# Shaping a nanobody against ENPP4

The target is human ENPP4, an enzyme of the ectonucleotide pyrophosphatase/phosphodiesterase family. The site considered here is made of helices, loops and a short stretch of strand.

Target sequence: LPPKLLLVSFDGFRADYLKNYEFPHLQNFIKEGVLVEHVKNVFITKTFPNHYSIVTGLYEESHGIVANSMYDAVTKKHFSDSNDKDPFWWNEAVPIWVTNQLQENRSSAAAMWPGTDVPIHDTISSYFMNYNSSVSFEERLNNITMWLNNSNPPVTFATLYWEEPDASGHKYGPEDKENMSRVLKKIDDLIGDLVQRLKMLGLWENLNVIITSDHGMTQCSQDRLINLDSCIDHSYYTLIDLSPVAAILPKINRTEVYNKLKNCSPHMNVYLKEDIPNRFYYQHNDRIQPIILVADEGWTIVLNESSQKLGDHGYDNSLPSMHPFLAAHGPAFHKGYKHSTINIVDIYPMMCHILGLKPHPNNGTFGHTKCLLVDQWCI

Starting nanobody: QVQLVESGGGLVQPGGSLRLSCVASGFTFSGDDYYAIGWFRQAPGKEREGLSSISGSSEGYTSYSDSVKGRFTISRDNAKNTVYLQMNSLKPEDTAVYYCAAGEYIRGSDYWTYDYWGQGTQVTVSS

Predicted starting complex, target first:
Amino acid sequence: LPPKLLLVSFDGFRADYLKNYEFPHLQNFIKEGVLVEHVKNVFITKTFPNHYSIVTGLYEESHGIVANSMYDAVTKKHFSDSNDKDPFWWNEAVPIWVTNQLQENRSSAAAMWPGTDVPIHDTISSYFMNYNSSVSFEERLNNITMWLNNSNPPVTFATLYWEEPDASGHKYGPEDKENMSRVLKKIDDLIGDLVQRLKMLGLWENLNVIITSDHGMTQCSQDRLINLDSCIDHSYYTLIDLSPVAAILPKINRTEVYNKLKNCSPHMNVYLKEDIPNRFYYQHNDRIQPIILVADEGWTIVLNESSQKLGDHGYDNSLPSMHPFLAAHGPAFHKGYKHSTINIVDIYPMMCHILGLKPHPNNGTFGHTKCLLVDQWCI
Amino acid sequence: QVQLVESGGGLVQPGGSLRLSCVASGFTFSGDDYYAIGWFRQAPGKEREGLSSISGSSEGYTSYSDSVKGRFTISRDNAKNTVYLQMNSLKPEDTAVYYCAAGEYIRGSDYWTYDYWGQGTQVTVSS
Repeated sequence: LPPKLLLVSFDGFRADYLKNYEFPHLQNFIKEGVLVEHVKNVFITKTFPNHYSIVTGLYEESHGIVANSMYDAVTKKHFSDSNDKDPFWWNEAVPIWVTNQLQENRSSAAAMWPGTDVPIHDTISSYFMNYNSSVSFEERLNNITMWLNNSNPPVTFATLYWEEPDASGHKYGPEDKENMSRVLKKIDDLIGDLVQRLKMLGLWENLNVIITSDHGMTQCSQDRLINLDSCIDHSYYTLIDLSPVAAILPKINRTEVYNKLKNCSPHMNVYLKEDIPNRFYYQHNDRIQPIILVADEGWTIVLNESSQKLGDHGYDNSLPSMHPFLAAHGPAFHKGYKHSTINIVDIYPMMCHILGLKPHPNNGTFGHTKCLLVDQWCI
Repeated sequence: QVQLVESGGGLVQPGGSLRLSCVASGFTFSGDDYYAIGWFRQAPGKEREGLSSISGSSEGYTSYSDSVKGRFTISRDNAKNTVYLQMNSLKPEDTAVYYCAAGEYIRGSDYWTYDYWGQGTQVTVSS
């Protein structure tokens, strides 16, 4: 029988939540499996880009989902959370569920993972749910487990996405211990339910399960605002994305716009596209705008009347507050092993190995994750 | 169409109490994931300030700003589709127009926006 893999994401699960809160169910999962304490994600540290990086092994400039809000100047198309279904945006890469279900006698299933309700290269996940945040975790899990039990053709790769703790992290901020403790306890209970359901259905012993996240969360404050309107008139540019990485399409000479912005705040870096630091791997795609503004951690770029978040992400991917974790359990994984750090792009070649898939060209390094796997010589 | 109507404002002496109500129509709180009702205020010449929120989920998670924590209590009555703000130990600096607003989380933008606002109710704390 082909190996099976379930990939689960809890959006916005900061790595140090594991050390700062109690997770009896997740800790039991880790004890019998593996933990990677920090996953270095890709810049920008936003939801859509990082979820696509996990399943393609590519930096954002290479897979083309470069932000949660994008504009393509050639086609005049806009991408947003409410306008994410055009295959145009997703077709610069091949996600693992497409590769998986194109193999003979295999299918893929998805419960809400970003992109799985879009036909990519004319292929949509064999079983999927249209995105709807009102659908409970229990219903998402029921669908996934029903599809994993489908034996013809078998579902060998499944994804499951949940919006917490990201939603609560934005609403309350990661420093609100009372609210975050309740939210994180609920998530731990959901992990307990997931494991118990897999055991009850006879799936647990032969299913590989990865629990991970796309990014962390940092505290914001009304005392740490960068008011863009005080630096530059709206008429000089089109705003494609605002905070904490603003994407600026100049309406006048780019150098003039840059000069108006460069001294706007000591808490914001202003980059011409060609000057974006190489370590971000965030330059070589037409969807990256000619000027980007990168706020310091905990600072929010606003237009005078924007909503106030108490927590945010999207900042420099070197910041520990932006890093998620990865835990895994199953026949492919060691028991009780801890590893300090991997890159988020390394998850893709590891998953391809577990599933016996040939990876597409990617930015991941299989060697970074081979110590997690029982069939590899760890050196 | 979602509408929010505040009531319960008025004149009160320092140290007094008021209870504000926010009646919602056009949606139902209970069972709605990722919705919240928040209370805000704006004093003359000041920016609008968030005070408290209660989530639309069955758990009804609450939040409070430091300026009101311990003095104000948010609650809801799902049968009446109403959210309350109990304001105790009122001070002259609590004088403001108080607004309720409905907000929602949108995954893809990591967006928490308050799209629906009431017209406001005046609270004045003076002797």

All structures and binding outcomes here are computed predictions, and none has been measured. Numbering is sequential along each chain, with no antibody scheme. Every swap is in the binder, whose binding loops are CDR1, CDR2 and CDR3. Each variant is compared with the reference, the best design so far.

## Aspartate 32 to serine, serine 55 to aspartate, glycine 56 to serine

Problem: The starting nanobody has no reliable placement on ENPP4, so its contacts are unknown. What comes of moving a negative charge from CDR1 to CDR2 and replacing a flexible glycine?

Solution: The variant ranks just as poorly and remains unplaced. The reference stays.

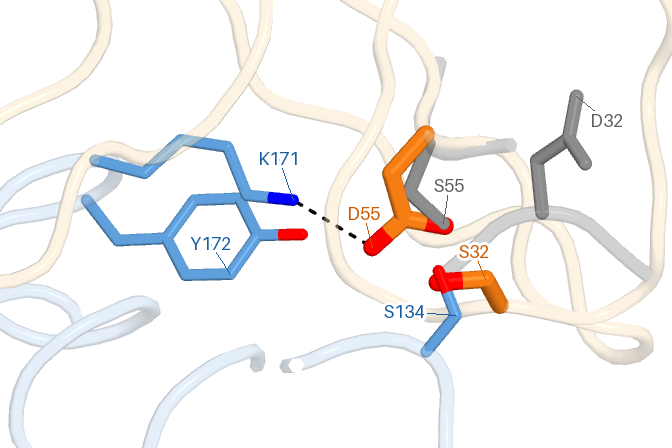
Serine 55 to aspartate and aspartate 32 to serine (old side chains gray, new orange), with target Ser134, Lys171 and Tyr172 in blue. Here and below, any dashes link polar atoms that lie close in one sampled model; only those that persist from model to model count as bonds in the text.

## Aspartate 32 to serine, tyrosine 34 to arginine

Problem: Neither old residue has a known partner. Does a more positive CDR1 matter?

Solution: The pair is predicted to be neutral and is dropped. No credible interface forms.

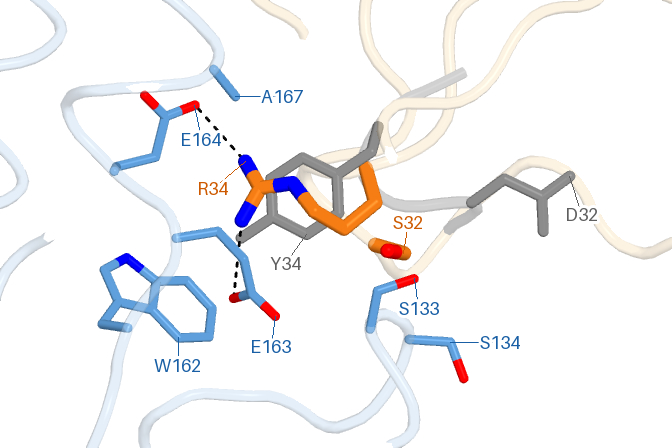
Tyrosine 34 to arginine and aspartate 32 to serine, with target Trp162, Glu163 and Glu164.

## Aspartate 32 to serine, serine 57 to histidine

Problem: What if the same CDR1 serine comes with an imidazole ring in CDR2?

Solution: The ranking does not move, docking stays uncertain, and neither swap is kept.

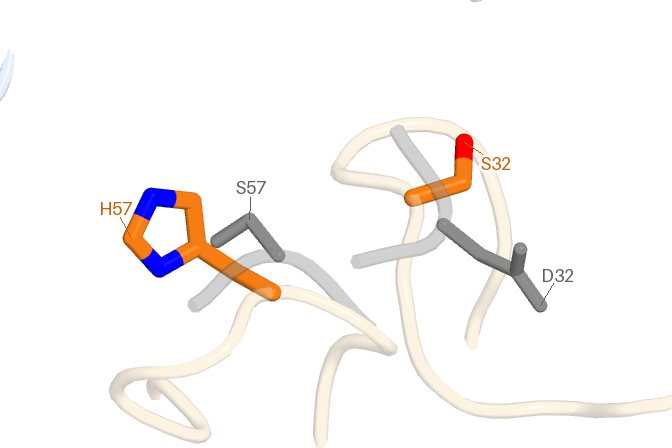
Aspartate 32 to serine and serine 57 to histidine.

## Aspartate 32 to serine, tyrosine 111 to histidine

Problem: How does that serine fare alongside a smaller ring in CDR3?

Solution: This variant ranks equally poorly, with no dependable contacts. It nevertheless becomes the reference, carrying both swaps forward.

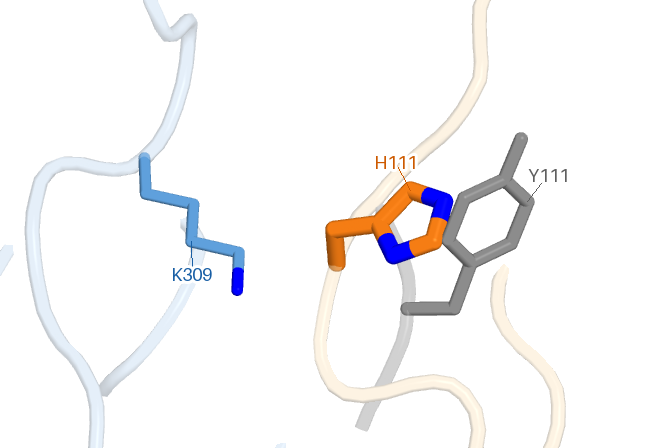
Tyrosine 111 to histidine, with target Lys309.

## Serine 57 to lysine, histidine 111 to tyrosine

Problem: With contacts still unknown, what follows from adding positive charge to CDR2 and restoring the CDR3 tyrosine?

Solution: Predicted binding stays poor and the placement unresolved. The reference holds.

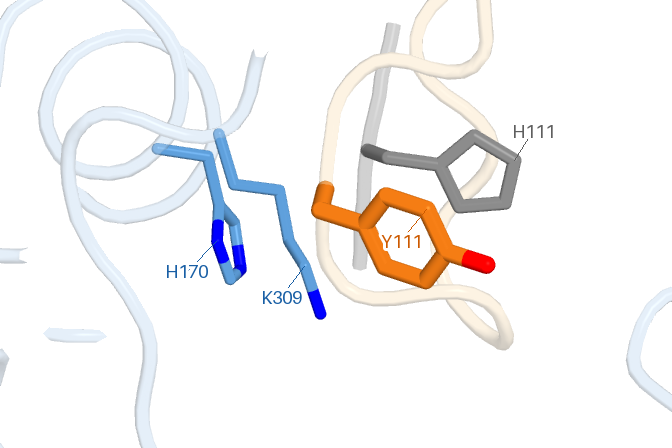
Histidine 111 to tyrosine, with target His170 and Lys309.

## Threonine 62 to glutamate, histidine 111 to tyrosine

Problem: And if that reversal accompanies a negative charge in CDR2?

Solution: This too is predicted to be neutral, yields no convincing complex, and is set aside.

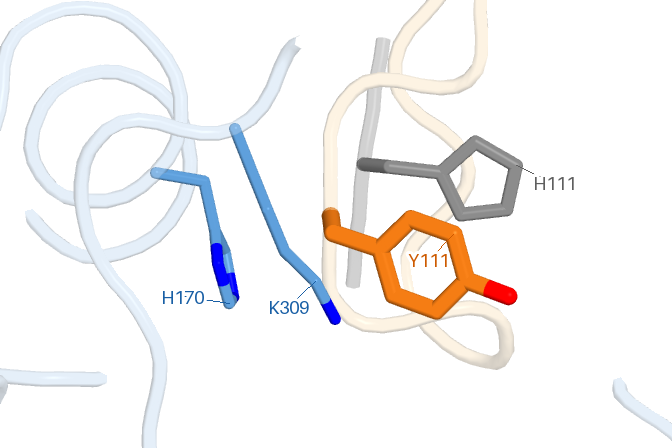
Histidine 111 to tyrosine, shown with target His170 and Lys309.

## Tyrosine 34 to phenylalanine, glycine 60 to serine, isoleucine 106 to valine

Problem: None of these residues has an established contact. What happens when CDR1 loses a hydroxyl, CDR2 gains one, and a CDR3 side chain shortens?

Solution: Predicted affinity increases greatly, giving a new reference with a defined interface. Binder Phe34 rests against target Ser133, Trp162, Glu163, Glu164 and Ala167. Binder Val106 meets target Tyr131, while Ser60 has no steady partner. Phenylalanine may fit because it avoids burying a hydroxyl, but no swap is tested alone.

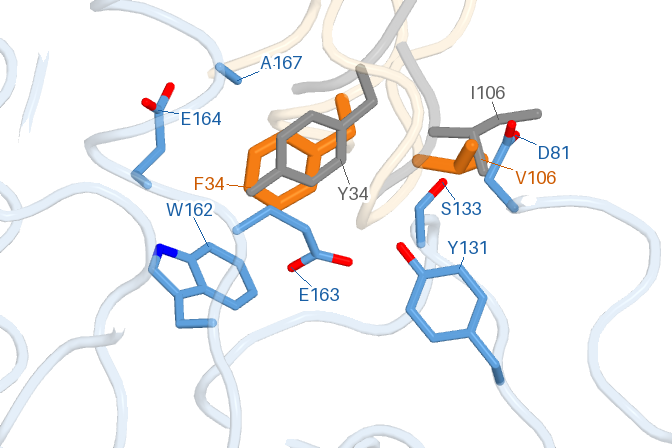
Tyrosine 34 to phenylalanine and isoleucine 106 to valine, with target Tyr131, Trp162 and Ala167.

## Tyrosine 35 to threonine, serine 53 to aspartate, serine 55 to tyrosine, tyrosine 114 to phenylalanine

Problem: Tyr35 in CDR1 lies against target Ser134, and Ser53 in CDR2 grazes target Lys171. Ser55 in CDR2 and Tyr114 in CDR3 make no lasting contact. How do their replacements fare?

Solution: The set is predicted to be advantageous, and all four carry forward. Binder Asp53 forms a salt bridge with target Lys171. Binder Tyr55 hydrogen-bonds to target Ser168 and leans on Lys171 and Tyr172. Thr35 and Phe114 have no consistent partners.

Elsewhere, binder Ser60 and Asp110 gain hydrogen bonds to target Arg182 and Asn68, respectively, while salt bridges to target Lys186 and a hydrogen bond to Ser133 disappear. The new CDR2 contacts plausibly outweigh these losses, though the credit belongs to the set.

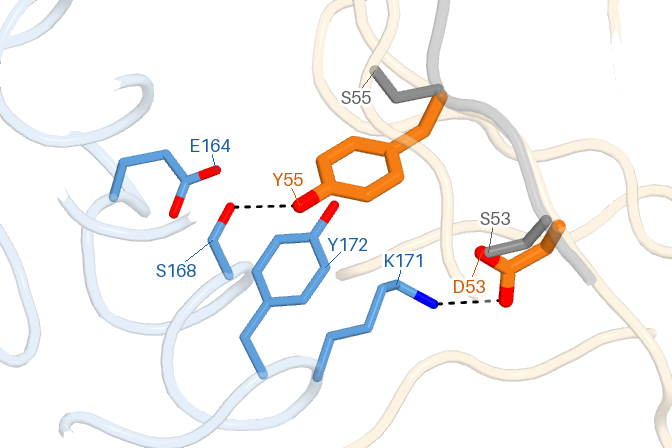
Serine 55 to tyrosine and serine 53 to aspartate, with target Ser168, Lys171 and Tyr172.

## Phenylalanine 34 to tyrosine, tyrosine 105 to methionine, glycine 108 to histidine

Problem: Binder Phe34 occupies the patch around target Trp162. In CDR3, Tyr105 lies along target Glu163, Asp166, Ala167 and His170, hydrogen-bonding to Asp166 and, through its backbone, Ser133. Binder Gly108 makes a backbone hydrogen bond to target Asn68. What does exchanging all three do?

Solution: The variant is predicted to bind far more weakly and is discarded. It can no longer be placed reliably. The restored hydroxyl, the lost aromatic ring or crowding where glycine sat could each be responsible.

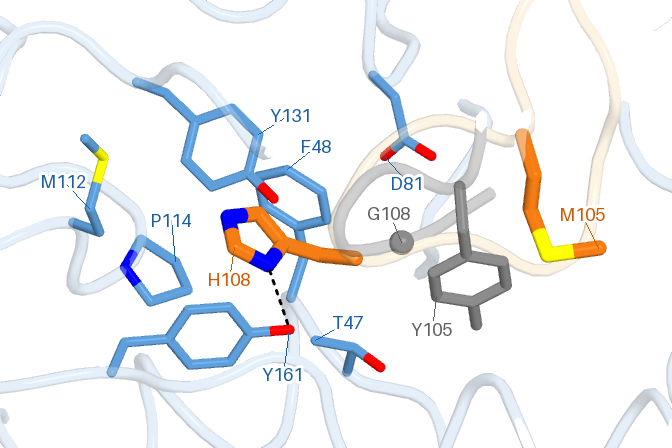
Glycine 108 to histidine and tyrosine 105 to methionine, with target Phe48, Asp81 and Tyr131.

## Glycine 31 to alanine, serine 57 to arginine, phenylalanine 114 to tyrosine

Problem: Gly31 in CDR1 brushes target Ser134, while binder Ser57 and Phe114 lack steady contacts. Do larger side chains make a difference?

Solution: They are predicted to be tolerated without benefit, so the reference stands. Binder Arg57 hydrogen-bonds to the target Ser134 backbone and touches Ser136. Ala31 and Tyr114 only skim target Ser134 and Lys171, respectively. Binder Glu59 regains its salt bridge to target Lys186, but Ser60 loses its bond to target Arg182, so gains and losses may cancel.

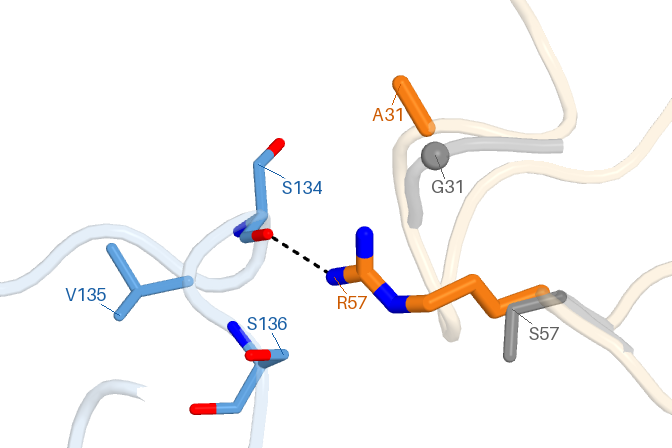
Serine 57 to arginine and glycine 31 to alanine, with target Ser134, Val135 and Ser136.

## Serine 57 to arginine

Problem: What does replacing the unengaged CDR2 serine do on its own?

Solution: It ranks about the same and is not kept. Arg57 again reaches target Ser134 and Ser136, and the bond to target Arg182 again goes, perhaps offsetting the gain.

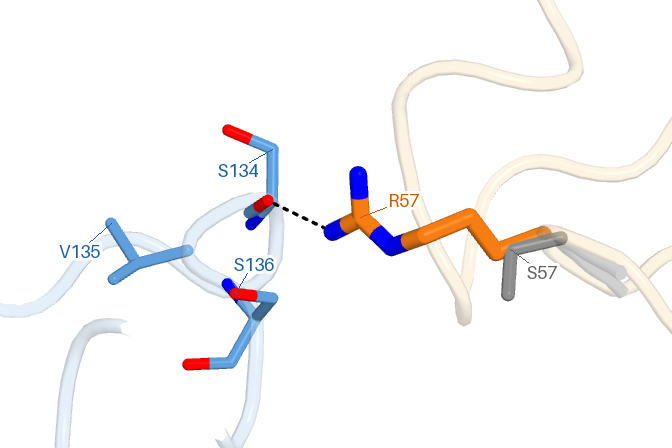
Serine 57 to arginine, with target Ser134, Val135 and Ser136.

## Serine 57 to arginine, histidine 111 to glutamate

Problem: Binder Ser57 has no regular partner, and His111 in CDR3 just reaches target Lys309. What if arginine and glutamate arrive together?

Solution: The variant ranks slightly higher and becomes the reference. Arg57 makes the same contacts, while binder Tyr105 loses its backbone bond to target Ser133. Since arginine alone is neutral, the glutamate or the pairing probably supplies the edge. Attraction to target Lys309 is conceivable, but Glu111 hardly touches it, so the contacts leave the gain unexplained.

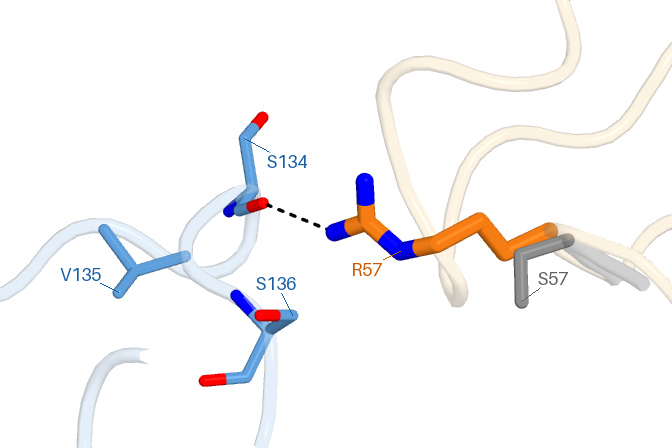
Serine 57 to arginine, shown with target Ser134, Val135 and Ser136.

## Glycine 31 to alanine, phenylalanine 114 to tyrosine

Problem: Binder Gly31 still grazes target Ser134, and Phe114 remains unengaged. Do an extra methyl and hydroxyl matter in this reference?

Solution: Predicted affinity is essentially unchanged, and both swaps are dropped. Their contacts with target Ser134 and Lys171 are probably too faint to count.

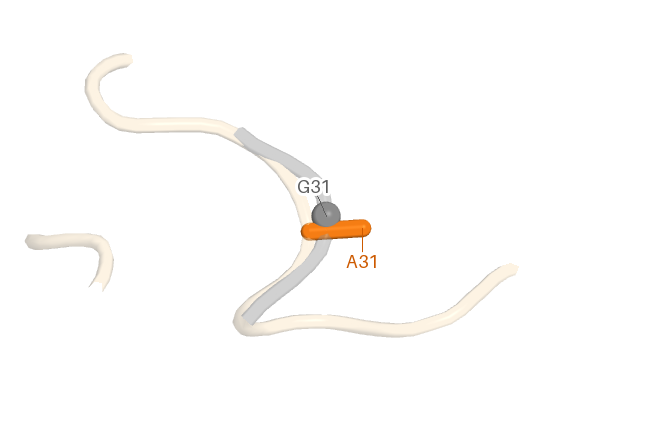
Glycine 31 to alanine.

## Aspartate 53 to glutamine

Problem: Asp53 in CDR2 sits against target Lys171 in a salt bridge. How does an uncharged amide compare?

Solution: The swap is predicted to be neutral and is not adopted. Gln53 hydrogen-bonds to the same lysine, suggesting that a polar partner suffices, although contacts also shift in CDR3.

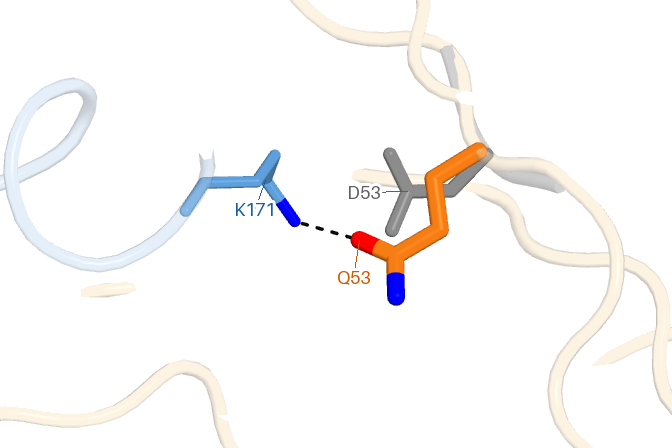
Aspartate 53 to glutamine, with target Lys171.

## What ENPP4 wants from a binder

The overall best is the reference carrying Arg57 and Glu111. It ranks far higher than the start and has a confidently predicted interface.

Final sequence: QVQLVESGGGLVQPGGSLRLSCVASGFTFSGSDFTAIGWFRQAPGKEREGLSDIYGRSESYTSYSDSVKGRFTISRDNAKNTVYLQMNSLKPEDTAVYYCAAGEYVRGSDEWTFDYWGQGTQVTVSS

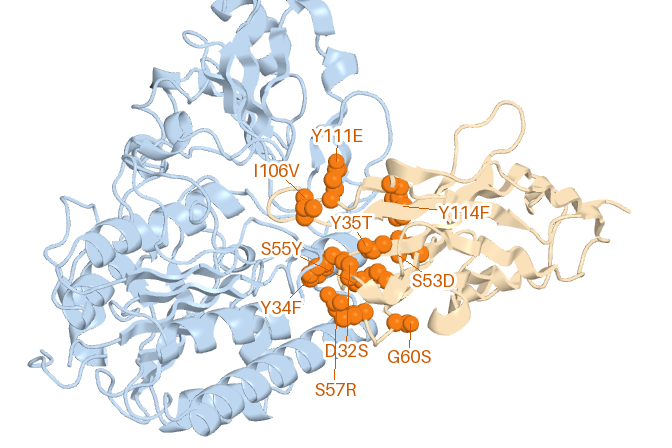
The whole final complex, with the target pale blue, the binder pale orange and side chains that differ from the start as orange spheres.

The predictions favor an aromatic core, with binder Phe34 and Tyr105 covering the target stretch from Trp162 to His170, and a compact Val106 against target Tyr131. In CDR2, they favor an acid or amide at 53 facing target Lys171, and Tyr55 beside target Ser168 and Tyr172. Binder Arg57 with Glu111 adds a little.

Unchanged CDR3 residues also carry the modelled interface, though their importance is untested. Arg107 forms a salt bridge with target Asp84, Asp110 forms one with target Lys46, and Trp112 rests on target Ala167 and Lys171.

The predictions give no reward for slightly larger side chains at binder positions 31 and 114. Above all, they argue against replacing Phe34, Tyr105 and Gly108 together with tyrosine, methionine and histidine.